# Editing a minibinder against an ASCH domain-containing protein

This site on an ASCH domain-containing protein poses a problem of mixed chemistry. Aromatic and aliphatic side chains lie among aspartates and glutamates, next to a loop with exposed backbone. Covering nonpolar surface is generally favorable, but stripping water from a polar group costs energy unless a new partner takes its place. A binder has to negotiate both kinds of surface at once.

The target sequence is: MFPEEAETKRSKNKPEDTVCQADSNKKSDRKLMIGDKMTPQELWNQYKRVNPNIGDSIDAWQFGAEPDQLAQLVLKGVKTATASAYDLYKVDNEPLPQKDSYDVILDSQNQAICIIQIIKVSVVPFKEVSDEHAFKEGEGDRSLTWWQDSHRKIFTQWFKDAALTFKEDSLIVLEEFRCVYPHLTNKSKNAIMD

The starting minibinder, 87 residues long, is: GREELIRNIYIDLLFKRLRRLGKLLKRVKDPEKRQEVVELIRNVLERLKENRGDGPFAKNLIREIIEDLDIPEEEKDALFYLLLGSR

Every structure and every reported effect rests on computer prediction rather than measurement.

In the starting model, the binder lays its first helix across the site, which includes the target's loop at Gly64 and Ala65, a helical face bearing Trp146, Ile154 and Trp158, and an acidic stretch around Asp92 and Glu94. Each round makes an edit to the parent sequence, meaning the best design so far, and compares the variant with it. Edits always refer to binder positions.

Round 1. Our model suggests that Leu13Pro severely hinders recognition of the target. In the parent sequence, Leu13 sits within the first helix and rests against the target's Trp158. The variant cannot be placed on the target with confidence, so its contacts are unknown. Proline lacks the amide hydrogen that a helical hydrogen bond needs, and its ring restricts the backbone, so it plausibly distorts the helix that presents most of the interface. Leu13 stays.

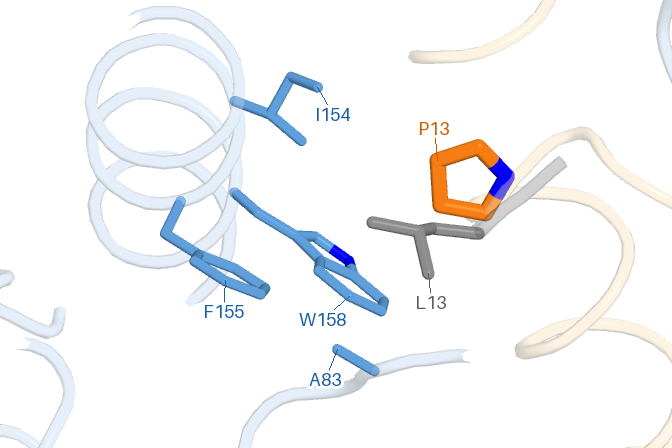
Leu13Pro is overlaid on the parent's pose, with the old side chain in gray, the new one in orange, and target residues Ala83, Ile154, Phe155 and Trp158 in blue. These views use one predicted model apiece and draw its polar contacts as dashes; a bond that most other predictions lack is treated as absent in the text.

Round 2. The computed verdict on Glu4Arg is greatly reduced binding. Glu4, early in the first helix, lies near the target's Glu66, and reversing one of two neighboring negative charges might seem an easy way to turn repulsion into attraction. Yet the prediction finds no reliable arrangement for the arginine variant, and the parent's contacts do not explain why. A nearby like charge is evidently too little information for choosing a replacement. The edit is dropped.

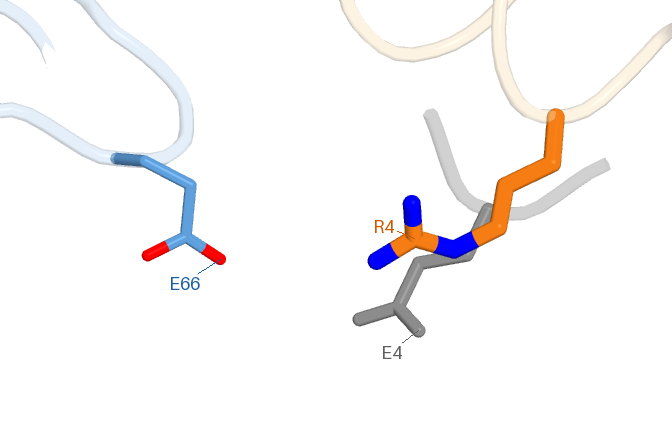
Glu4Arg is overlaid on the parent's pose beside target residue Glu66.

Round 3. Relative to the parent sequence, Leu24Lys is predicted to bind far better. Leu24, toward the end of the first helix, only grazes the target's Asp92, Asn93 and Glu94. Lysine donates a hydrogen bond to the backbone of Asp92 and lies against Glu94. The likely advantage is a better chemical match: leucine has nothing to offer a polar, acidic patch, whereas lysine brings a positive amino group on a flexible stalk. The Lys24 variant becomes the parent sequence.

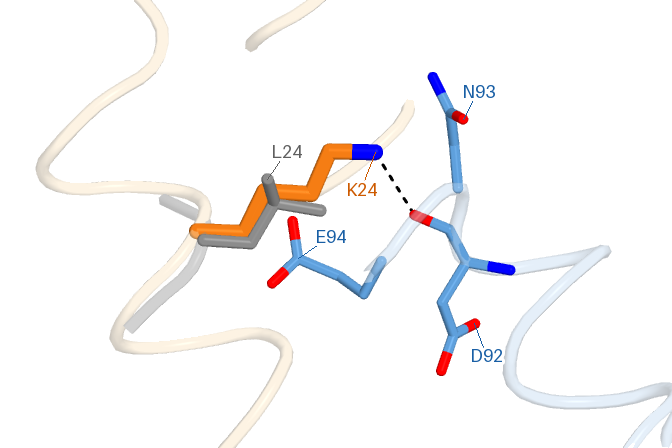
Leu24Lys is shown with target residues Asp92, Asn93 and Glu94.

Round 4. If Arg17Ser is engineered into this binder, the target is expected to find it a much looser partner. Arg17, in the first helix, lies against the target's Trp158 and Asp92 and forms a salt bridge with the latter. Serine scarcely reaches the target's Leu88 and Trp158, and the binder's Arg20 loses its hydrogen bond to target Tyr89. Binder residues Leu13, Lys16 and Arg20 gain contacts with target Phe155, Ser84 and Leu88, respectively, but these apparently cannot replace arginine's reach and charge. Arg17 is retained.

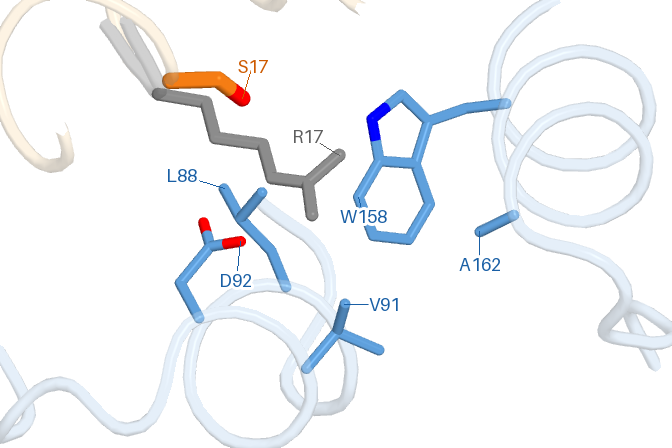
Arg17Ser is shown among target residues Leu88, Val91, Asp92 and Trp158.

Round 5. As I read the prediction, Phe15Met is a non-event for binding. Both side chains extend from the first helix to cover the target's Gly64, which suggests that this contact does not require an aromatic ring. Elsewhere, the binder's Arg19 gains a salt bridge to the target's Glu4 and touches its Glu5, while binder Arg52 hydrogen-bonds to the Gly64 backbone. These additions bring no clear benefit, and the parent sequence keeps Phe15.

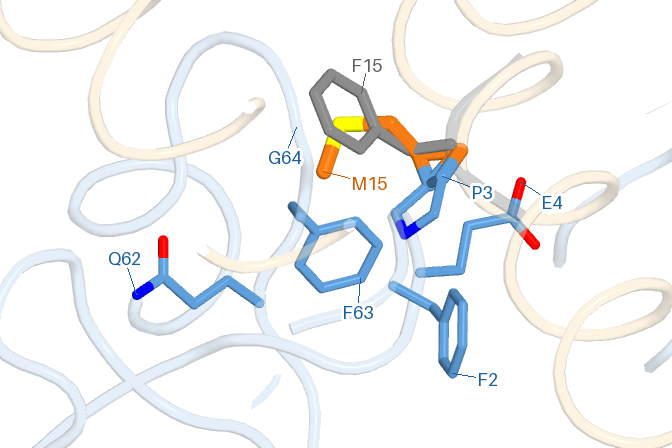
Phe15Met appears with target residues including Glu4, Gln62, Phe63 and Gly64.

Round 6. With Ile11Leu, modelled binding comes out weaker than for the parent sequence. Ile11, in the first helix, touches both Gly64 and Ala65 of the target loop, while leucine keeps only the Ala65 contact. The two side chains have the same atoms but branch at different points. Isoleucine's branch lies nearer the backbone and may fit this loop more snugly, so even a conservative swap can matter. Ile11 stays.

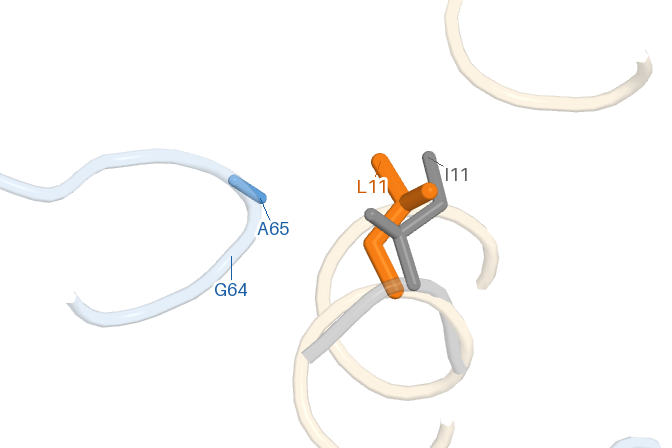
Ile11Leu is shown next to target residues Gly64 and Ala65.

Round 7. Our model suggests that Arg2Asp has little effect on recognition of the target. Arg2, at the start of the first helix, forms a salt bridge with the target's Asp149. Aspartate gives this up and instead touches and hydrogen-bonds to the target's Trp146. One interaction may compensate for the other, or a salt bridge at the helix tip may contribute little to begin with. The edit is not carried forward.

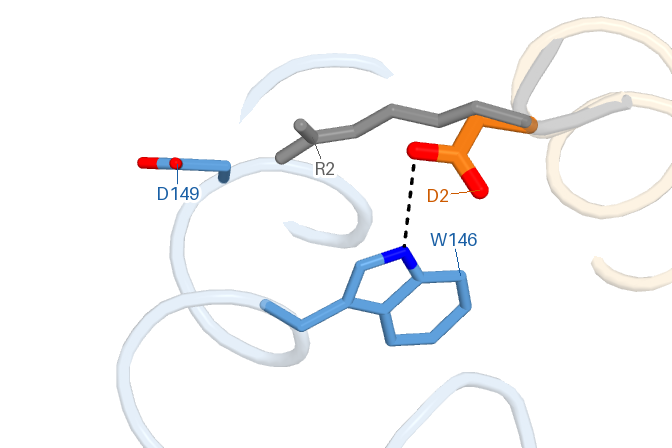
Arg2Asp is shown with target residues Trp146 and Asp149.

Round 8. The predicted verdict on Leu83Ala is improved binding. Position 83 lies in the binder's fourth helix, where neither leucine nor alanine makes a persistent contact with the target, so direct contacts cannot explain the result. Alanine is small and favors helices, and it might alter how the binder's own helices settle together, but that is conjecture. Ala83 joins Lys24 in the parent sequence.

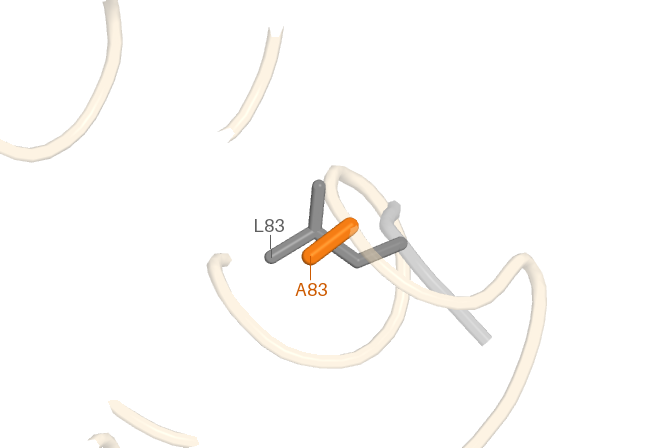
Leu83Ala is shown with no target residue near enough to be drawn.

Round 9. Relative to the parent sequence, Glu64Gln is expected to bind about the same. The binder's Glu64, in the third helix, hydrogen-bonds to the target's Asn110, and glutamine preserves that bond. Because the partner is a neutral amide, a polar group probably suffices here, with or without a negative charge. Glu64 remains.

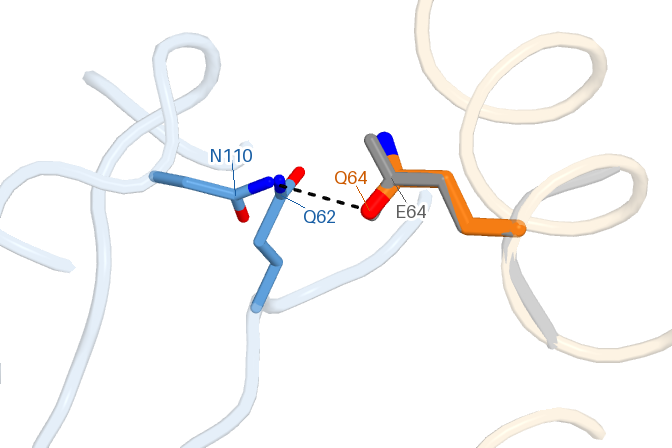
Glu64Gln appears beside target residues Gln62 and Asn110.

Round 10. If Leu13Phe is engineered into this binder, the target is predicted to find it an essentially unchanged partner. In the current parent, Leu13 touches the target's Ser84 and Trp158. Phenylalanine keeps Trp158 and trades Ser84 for Ala83, His151, Ile154 and Phe155. There seems to be room for a ring in this largely nonpolar patch, but leucine may already supply most of the useful burial. The parent sequence keeps Leu13.

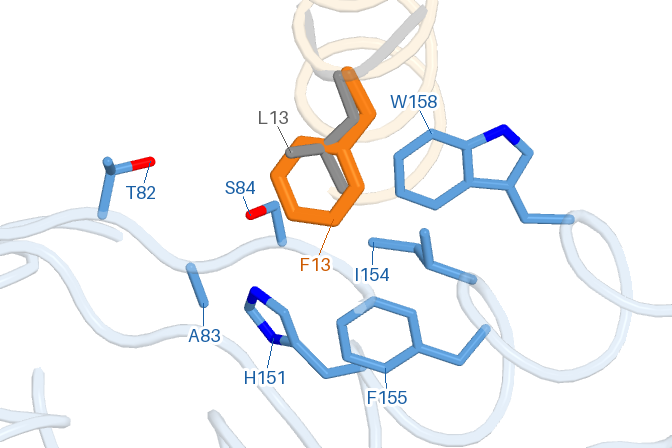
Leu13Phe is shown among target residues including Ala83, Ser84, His151, Ile154, Phe155 and Trp158.

Round 11. The way I see the model, Glu64Asp makes no real difference to binding. Aspartate keeps the charge of this third-helix residue on a side chain one carbon shorter, and it still hydrogen-bonds to the target's Asn110. Together with the glutamine variant, this suggests a contact that tolerates modest changes in either length or charge. The edit is set aside.

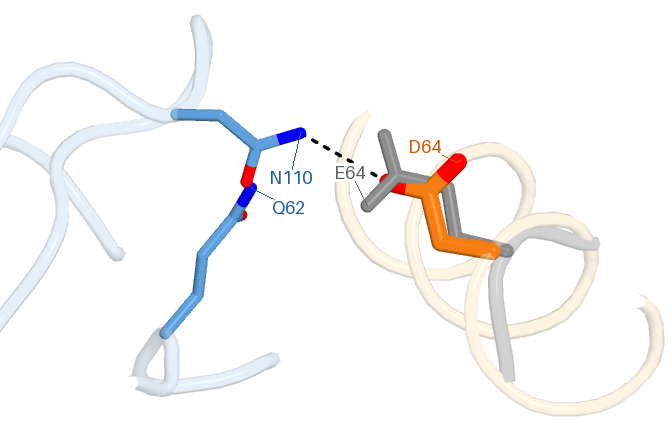
Glu64Asp is shown with target residues Gln62 and Asn110.

Round 12. With Arg47Lys, computed binding comes out about equal to that of the parent sequence. Arg47 reaches from the second helix to lie against the target's Asp161 and form a salt bridge, and lysine does both as well. A long, positively charged side chain appears sufficient, without the particular geometry of arginine's flat guanidinium group. Arg47 stays.

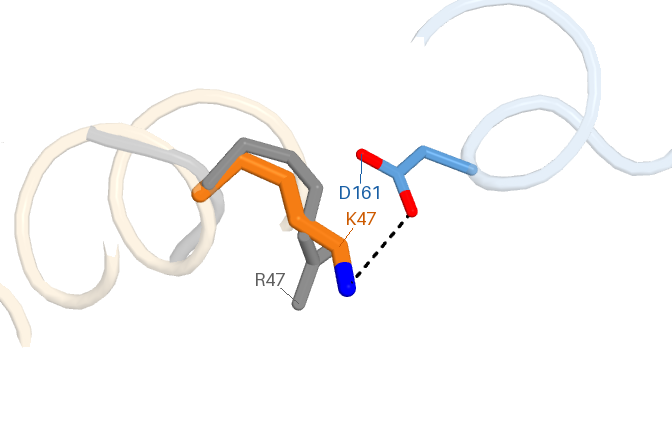
Arg47Lys is shown next to target residue Asp161.

Round 13. Our model suggests that Arg17Asn hinders recognition of the target. Asparagine rests against the target's Leu88 and Trp158 but lacks arginine's salt bridge to Asp92. The binder also loses the hydrogen bond from Arg20 to target Tyr89 and the contact between Leu21 and target Asp92. Serine forfeits the same salt bridge and hydrogen bond, so Arg17 probably both pairs with the acid and helps position its neighbors. Asparagine's remaining packing may explain why its penalty is milder than serine's. The edit is dropped.

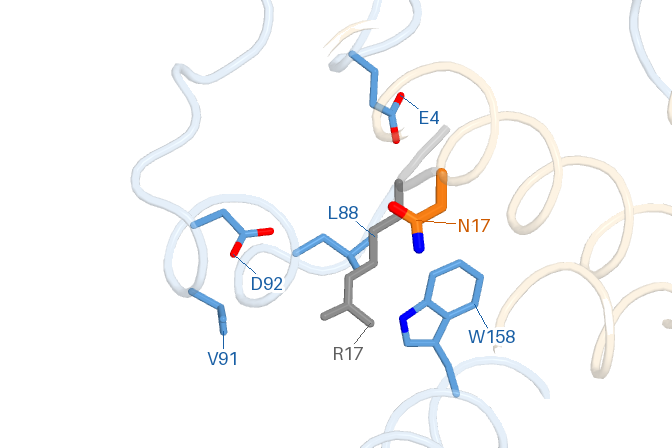
Arg17Asn appears with target residues including Leu88, Val91, Asp92 and Trp158.

Round 14. The modelled verdict on Leu13Met is essentially unchanged binding. Methionine holds on to the target's Trp158 and touches Phe155 in place of Ser84. Meanwhile, the target's Asp161 loses its hydrogen bond with binder Tyr10 and gains a like-charged neighbor in binder Glu50, without an evident net cost. Leucine, phenylalanine and methionine thus perform alike, presumably because all are sizable, nonpolar and, unlike proline, comfortable within a helix. Leu13 is retained.

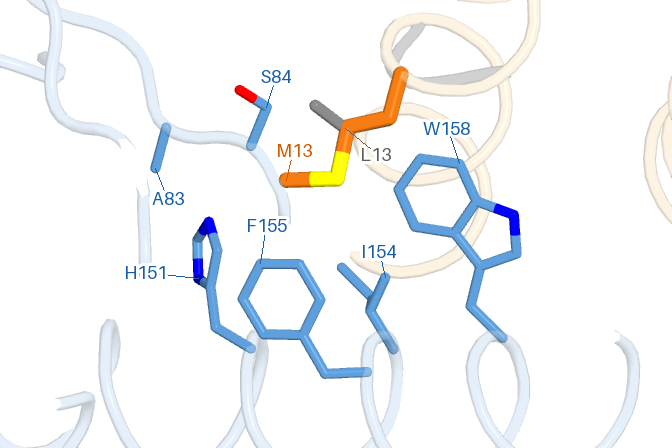
Leu13Met is shown among target residues including Ser84, Ile154, Phe155 and Trp158.

Round 15. Relative to the parent sequence, Arg19His is predicted to bind about the same. Arg19, in the first helix, lies against the target's Trp61 and hydrogen-bonds to the backbone of its Gln62. Histidine keeps the Trp61 contact but turns to target Asp59 for a hydrogen bond and further packing. Binder Lys23 also settles against Asp59, while Leu13 loses touch with target Ser84. This looks like an even exchange of interactions, and Arg19 remains.

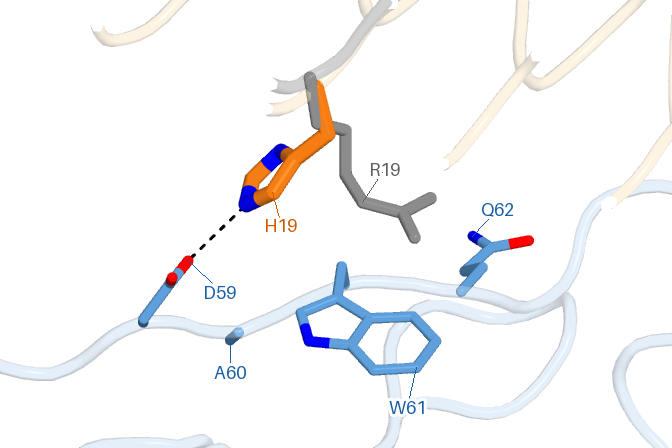
Arg19His is shown with target residues Asp59, Ala60, Trp61 and Gln62.

Round 16. If Asp12Glu is engineered into this binder, the target is expected to find it much the same partner. Asp12, in the first helix, touches the target's Phe63 and hydrogen-bonds to the backbone of Gly64 and Ala65. Glutamate preserves all of this and reaches target Leu70, although binder Ile11 loses its contact with Ala65. Either carboxylate seems able to satisfy the loop's backbone amides. Asp12 stays.

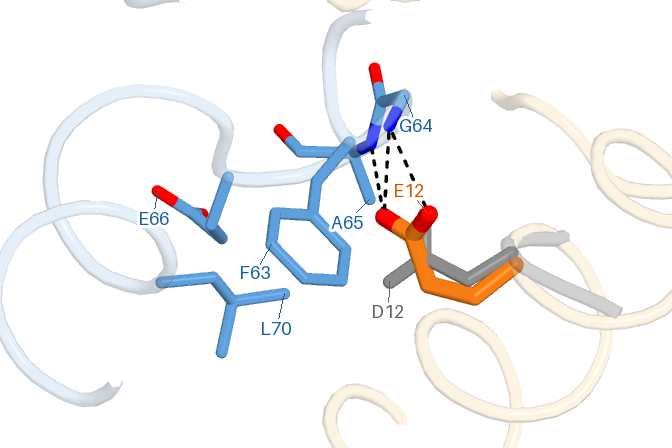
Asp12Glu appears with target residues including Phe63, Gly64, Ala65 and Leu70.

The best design overall is Leu24Lys + Leu83Ala, which has a confidently modelled interface and is predicted to bind far better than the starting design.

Its sequence is: GREELIRNIYIDLLFKRLRRLGKKLKRVKDPEKRQEVVELIRNVLERLKENRGDGPFAKNLIREIIEDLDIPEEEKDALFYLALGSR

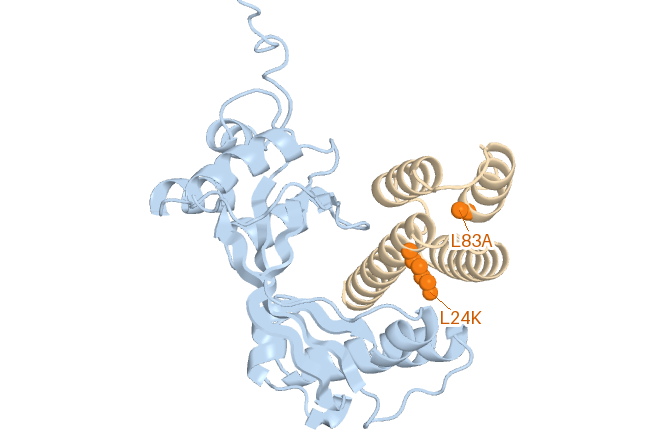
The whole final complex is shown with the target in pale blue, the binder in pale orange, and the side chains from Leu24Lys + Leu83Ala as orange spheres.

For this target, the predictions favor an intact first helix that matches each patch along its path. In the final model, binder Leu5, Ile6, Ile9 and Tyr10 cover the target's helical face from Trp146 to Trp158, though no round tests them. Binder position 13 continues that surface and accepts leucine, phenylalanine or methionine. Against the target's Gly64 and Ala65 loop, isoleucine is preferred to leucine at binder position 11, either acidic residue serves at 12, and phenylalanine or methionine serves at 15.

Facing the target's Asp92 and Glu94, the predictions favor long, positive side chains, especially the binder's Arg17 and Lys24. Binder positions 2, 19, 47 and 64 are more forgiving, at least of replacements that keep a polar contact. Away from the interface, alanine is favored over leucine at 83 for reasons that remain unclear. The choices to avoid, according to the models, are proline at binder position 13, short neutral side chains at 17, leucine at 11 or 24, and arginine at 4, however inviting the neighboring charge looks.